Q: How does a small protein grip a site that offers an exposed strand edge, aromatic side chains and loops with open backbone groups, all among charges of both signs? The target is a DUF600 domain-containing protein from Eubacteriales, and the design is a 77-residue minibinder.

Target sequence: MMNEAIYQNIYEELNKYLMPKWEKLVVYLEYGNASYSFSFFVKKGKEYIKCYDLLGVSEEALAQSFKKIEVFVSKERDKAKDKWSNMTMVVECDGTMHTDYDYTDLSEGTYQFKKMWKQKYLK

Starting binder: SAAELVEELKNDPSGGEVEHEFREPLEGANPNIDYDAVDRAYERLQAGMESDDPAVRRRAERQARQLRELVAEAEAQ

This is the structural model for those sequences.
């Protein structure tokens, strides 16, 4: 269980990418064999928009934000007795935040896991 | 070698399709192993294991075992 300040820091960093009338932010971070991957989706209306498809958002800016977030998330993850392999943070426009941790072994890929993940989180 | 297999998988048009993603090596990872490339290779192989073509599935399974062995060898050096 990570410190609640971490979730606020993640939101503050990503808030700059949110468009008016966004409804839900779904943040995904995973640790693989010795690398990590990061993405997020923004719900507006009936659709989820992947971070790379957000209007006016550059891949370079996203990369810098993801690297910044990973620095402080990794510090908190290193304190855990059992290290989660992925986390999903859901932020609703009313400020409600919820985070799920998952311990599935992702060291040899995430393809099937991600298909099920999308069904769960991107409804 | 692990690096050679990883490079072969990048260039294989019959490999599984994966989505665009941001992926970076962890701080402190063994500098002689390109782990973000290894992890991307595993993504392609898992996608290949879901192929409708049984020959593609069998090759992906074999290559995943091979990659695991090659990475272990590289880590032992």
């Amino acid at each position: 269980m990570m410190n609640e300040a971490i979730y606020q820091n993640i939101y503050e960093e990503l808030n700059k990418y949110l468009m008016p009338k966004w409804e839900k932010l779904v943040v995904y971070l995973e640790y693989g064999n010795a690398s990590y991957s990061f993405s997020f989706f923004v719900k507006k209306g009936k659709e989820y928009i992947k971070c790379y498809d957000l209007l006016g958002v550059s891949e370079e800016a996203l990369a810098q934000s993801f690297k910044k977030i990973e620095v402080f998330v990794s510090k908190e993850r290193d304190k855990a007795k059992d290290k989660w392999s992925n986390m999903t943070m859901v932020v609703e426009c009313d400020g409600t935040m919820h985070t799920d941790y998952d311990y599935t072994d992702l060291s040899e890929g995430t393809y099937q896991f991600k298909k099920m993940w999308k069904q769960k989180y991107l409804k | 070698s692990a690096a050679e297999l990883v490079e072969e998988l990048k260039n294989d048009p019959s490999g599984g399709e994966v989505e665009h993603e941001f992926r970076e090596p962890l701080e402190g990872a063994n500098p002689n192993i390109d782990y973000d490339a290894v992890d991307r290779a595993y993504e392609r192989l898992q996608a290949g294991m879901e192929s409708d073509d049984p020959a593609v599935r069998r090759r992906a399974e074999r290559q995943a075992r091979q990659l695991r062995e090659l990475v272990a060898e590289a880590e032992a050096q």

A: The binder lays residues 19 to 26 along the target's strand edge and sets helix 2 against the target loops around N33 and E108. Every structure and binding outcome here is computed, not measured. Each variant is compared with the template, meaning the best design so far.

Q: What does E50L, in helix 2, do?

A: It is predicted to be neutral. E50 rests against target Y111, and leucine keeps that contact while also reaching target Q112. The extra contact brings no clear benefit, so the template stays.

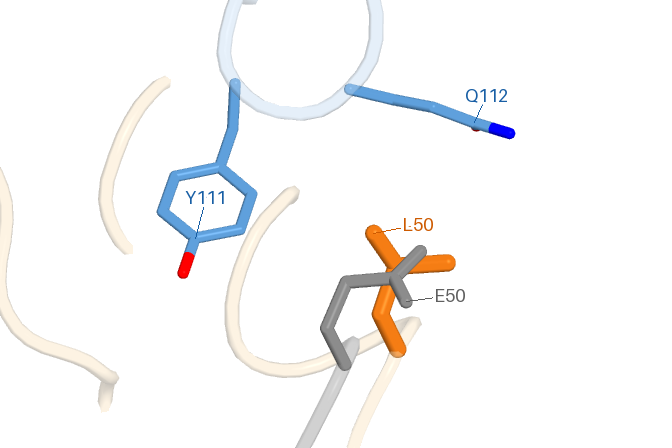
E50L beside target Y111 and Q112, with the old side chain gray, the new one orange and target residues blue. In every panel, a dashed line is a polar contact in that particular model; the text counts only contacts that most of the models share.

Q: And P25A in the strand, together with R68S in helix 3?

A: Predicted binding is far weaker, and the variant cannot be placed reliably. P25 only grazes target A34, S35 and Y36, while R68 forms a salt bridge with target E108. Losing proline's rigidity or arginine's charge could each matter, but their effects are not separated.

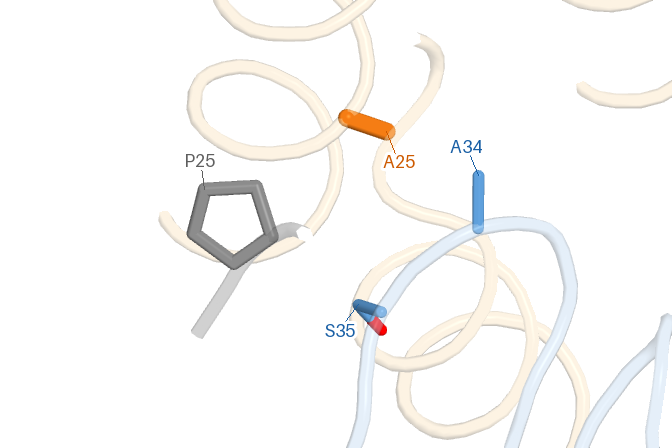
P25A near target A34 and S35, with the variant laid onto the template's pose.

Q: What about E21N, in the loop before the strand?

A: Predicted affinity holds steady. E21 hydrogen-bonds to target S37 but lies near the like charge of target E30. Asparagine removes the charge and bonds to target K50 instead, apparently an even trade.

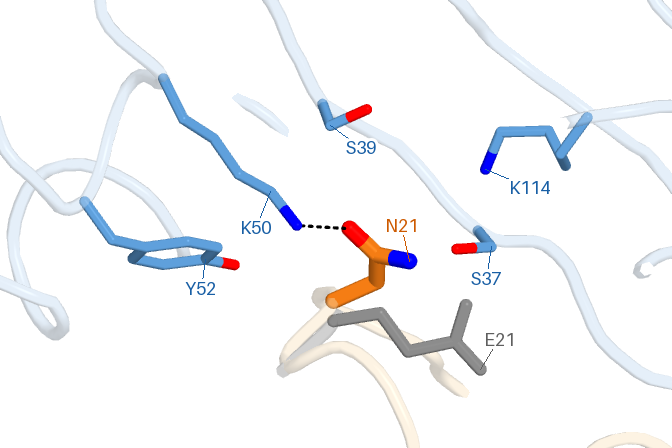
E21N among target S37, S39, K50, Y52 and K114.

Q: How does V38Y, in helix 2, fare?

A: It is expected to hurt. V38 has only marginal contact with target N33, and the variant's position on the target is uncertain. The large ring may not fit there, though no contacts establish that.

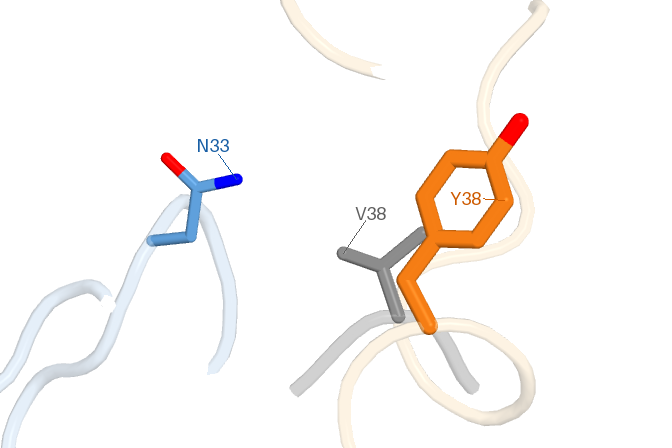
V38Y near target N33, with the variant superposed on the template's pose.

Q: What happens with Q46E, further along that helix?

A: Predicted affinity falls, and no dependable binding mode emerges. Q46 hydrogen-bonds to the target backbone from E108 through Y111. Glutamate has nearly the same shape but cannot donate hydrogen bonds, and it brings a charge near target E108, so it probably suits this loop less well.

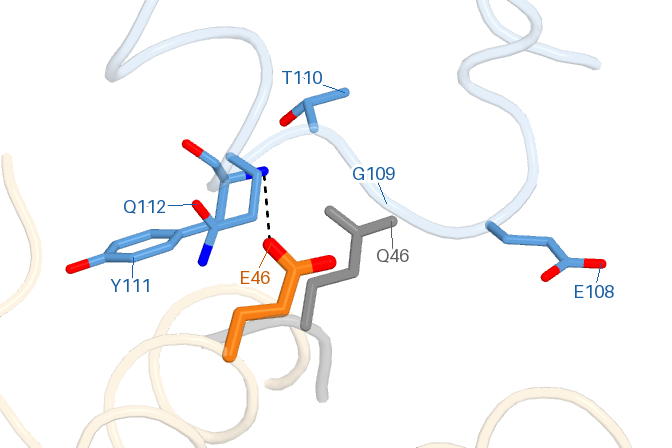
Q46E with target E108, G109, T110, Y111 and Q112.

Q: And L26A, just after the strand?

A: The predicted effect is negligible. L26 lies against target Y31, A34, S35 and Y36. Alanine loses both aromatic neighbours, and binder F22 loses its backbone bond to target F38. The backbone bond from position 26 to target A34 survives, and may matter more than side-chain bulk.

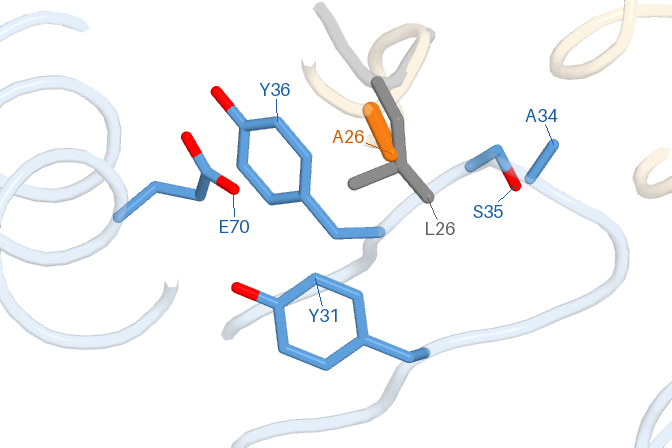
L26A with target Y31, A34, S35, Y36 and E70.

Q: What does E50W do in helix 2?

A: Predicted binding is about the same. Like leucine, tryptophan touches target Q112 as well as Y111, while nearby contacts reshuffle. Added hydrophobic surface seems to earn little here.

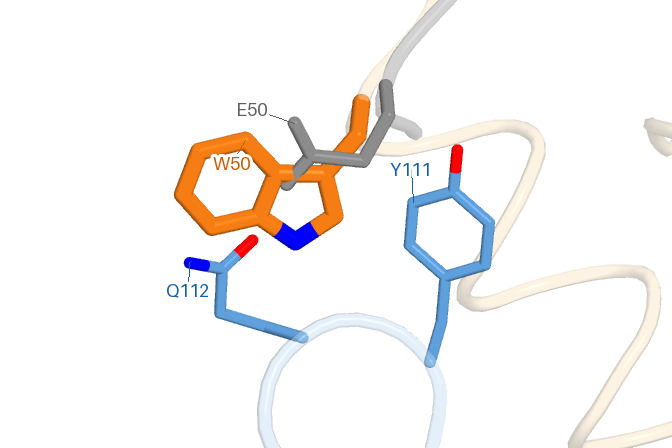
E50W beside target Y111 and Q112.

Q: How about D39M, also in helix 2?

A: Predicted binding is far stronger, and this variant becomes the template. D39 sits against target G32 and N33, hydrogen-bonding to the N33 backbone and to S35. Methionine gives up those bonds and touches target N33 and S107, spanning both loops. Binder E21 and E43 also no longer crowd target E30. A flexible, uncharged side chain is plausibly easier to bury in this acidic neighbourhood.

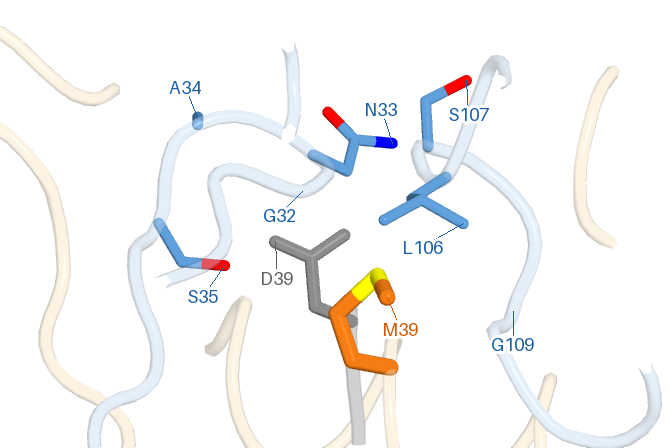
D39M among target G32, N33, A34, S35, L106, S107 and G109.

Q: With M39 in place, what does A47G do in the same helix?

A: It is predicted to be neutral and is not kept. A47 leans on target Y111, which glycine scarcely reaches, and binder M39 slips off target N33. The methyl group appears dispensable.

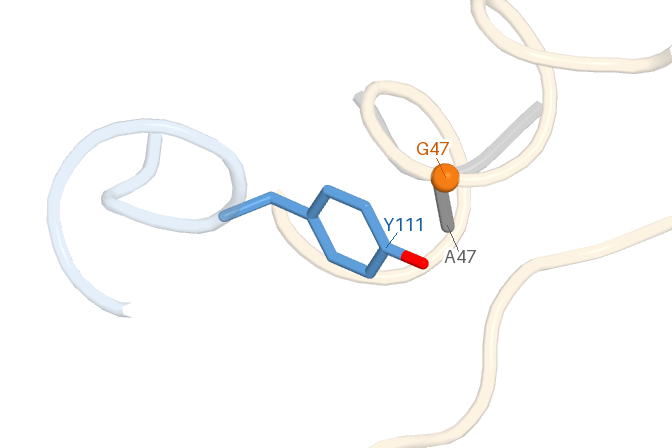
A47G beside target Y111.

Q: What about the loop edit E21D combined with E43K in helix 2?

A: The predicted effect is strongly negative. Position 21 swaps its hydrogen bond to target S37 for a salt bridge with target K50. E43 bonds to the backbone of target T110 and Y111 and to the T110 side chain, whereas lysine merely rests on Y111. Losing that hydrogen-bond acceptor is a plausible cause, but neither edit is tested alone.

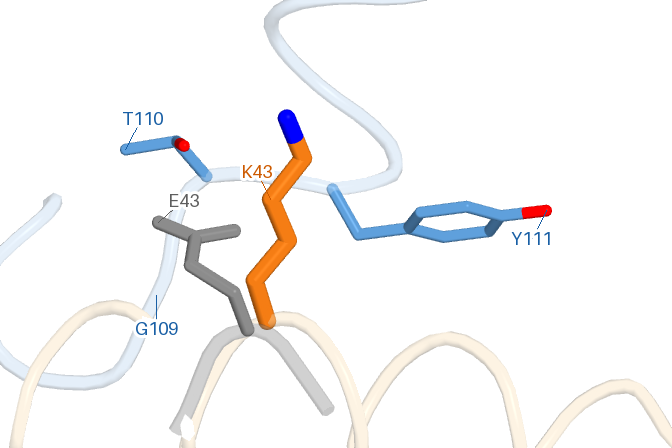
E43K with target G109, T110 and Y111.

Q: And H20V, in the loop before the strand, with Y42D in helix 2?

A: Predicted affinity falls sharply. Valine retains the backbone bond to target K50 and the contact with target Y52, but loses histidine's hydrogen bond to target E59. Y42 lies against target E108, while aspartate only skims target G109 and adds an acid near an acidic loop. Either edit could be responsible.

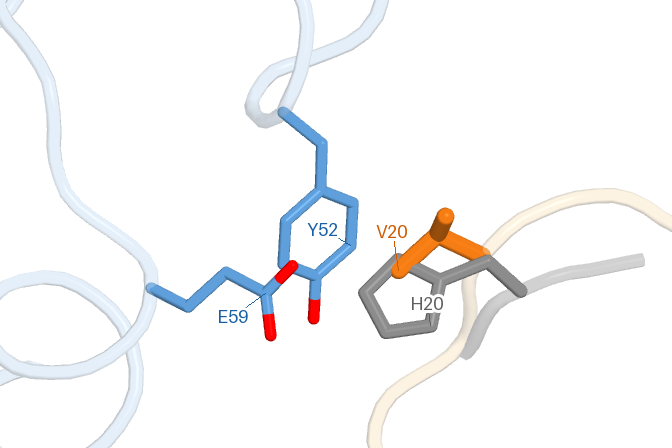
H20V beside target Y52 and E59.

Q: How do P25N in the strand and E43L in helix 2 fare together?

A: They are predicted to be highly deleterious, leaving no trustworthy placement. Leucine cannot make E43's hydrogen bonds to target T110 and Y111. P25 makes little contact, but its ring may hold the strand in shape, so the cost cannot be assigned to one edit.

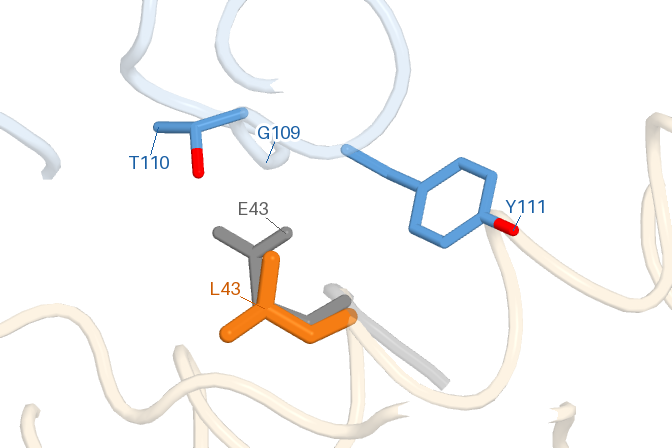
E43L near target G109, T110 and Y111, with the variant laid onto the template's pose.

Q: What does Q46I do in helix 2?

A: Predicted binding is much weaker. In this template, Q46 bonds to the backbone of target E108, T110 and Y111. Isoleucine keeps only a contact with Y111, and binder Y35 and M39 both lose target N33. Together with Q46E, this suggests that the loop needs an amide able to both donate and accept hydrogen bonds.

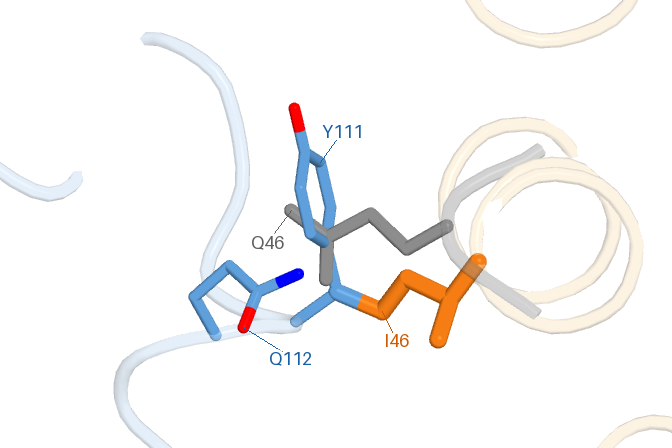
Q46I near target Y111 and Q112, with the old binder laid onto the new pose.

Q: And E43D, a helical turn earlier?

A: Predicted affinity rises, so D43 joins M39 in the template. Aspartate keeps the bonds to the backbone of target T110 and Y111, and rests against Y111 instead of G109 and T110. Binder M39 now reaches target G109, Q46 shifts a backbone bond from target T110 to Q112, and E21 pairs with target K50. The shorter acid may seat the helix more snugly.

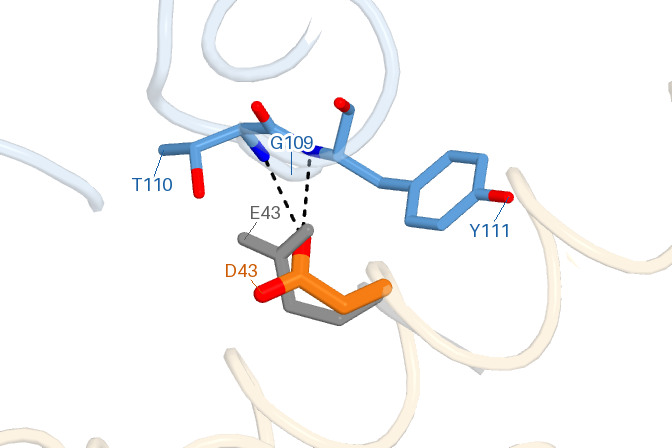
E43D with target G109, T110 and Y111.

Q: What happens with E75Y, near the end of helix 3?

A: The predicted effect is negative. E75 hardly reaches target N33, whereas tyrosine hydrogen-bonds to it, and binder Y35 gains contact with target S35. These gains do not explain the result, and E75 stays.

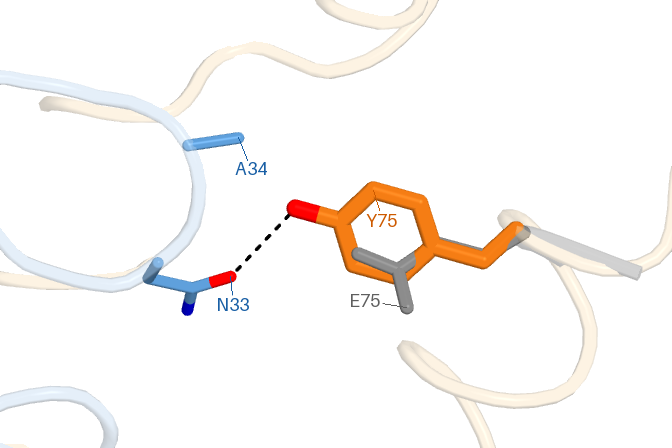
E75Y beside target N33 and A34.

Q: What about L9V in helix 1 with D36V in helix 2?

A: The pair is expected to help, and both edits enter the template. Neither position has a lasting target contact before or after. Binder E21 leaves target K50 for S37, close to target E30 again, which does not account for the gain. Altered helix packing or reduced negative charge might contribute, but neither edit can be credited alone.

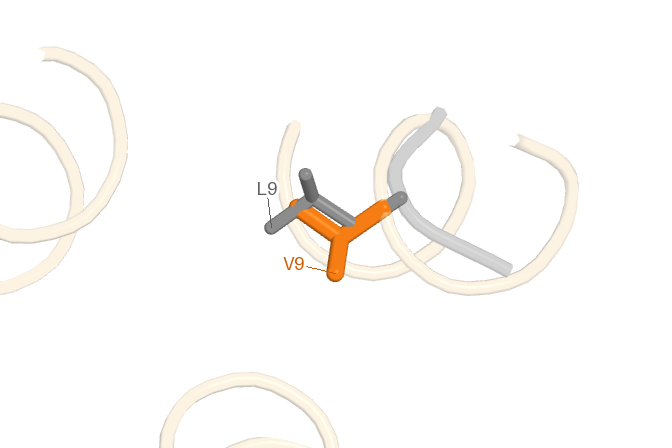
L9V, with no target residue close enough to be drawn.

Q: And E50D, in helix 2?

A: Predicted affinity is essentially unchanged, so the template keeps E50, which here forms a salt bridge with target K115. Aspartate preserves that bridge and adds a hydrogen bond to target Q112. As with leucine and tryptophan, the position seems tolerant.

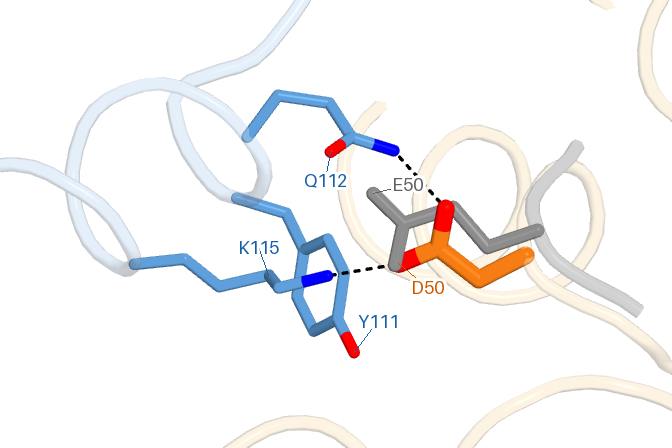
E50D with target Y111, Q112 and K115.

Q: Which design comes out best overall?

A: The one carrying L9V, D36V, D39M and E43D. Its predicted binding is far stronger than the starting binder's, and its interface is modelled with confidence.

Its sequence: SAAELVEEVKNDPSGGEVEHEFREPLEGANPNIDYVAVMRAYDRLQAGMESDDPAVRRRAERQARQLRELVAEAEAQ

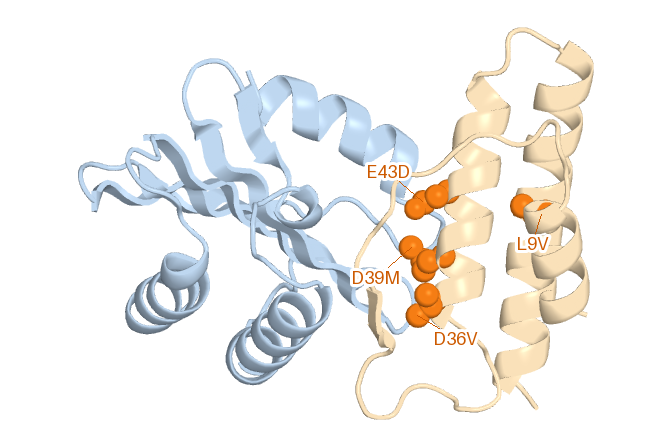
The whole final complex, with the target pale blue, the binder pale orange and side chains that differ from the start as orange spheres.

Q: So what does this target want from a binder?

A: The predictions favor two contact regions. Along the strand edge, binder F22, E24 and L26 pair with the target backbone, and F22 nestles among target Y36, A63, F66 and K67. Binder E19 forms salt bridges with target K50 and K118, and R23 with target E30. Of these binder residues, only L26 is varied, and it tolerates alanine.

On helix 2, the predictions favor methionine over aspartate at 39 to span the target's loops, a short acid at 43 to accept backbone hydrogen bonds, and glutamine at 46. They also favor valines at 9 and 36 as a pair, while positions 21, 47 and 50 tolerate the single edits tried.

They disfavor glutamate or isoleucine at 46 and tyrosine at 38 or 75. On the less direct evidence of paired edits, they also favor keeping binder H20, P25, Y42 and R68, and avoiding lysine or leucine at 43.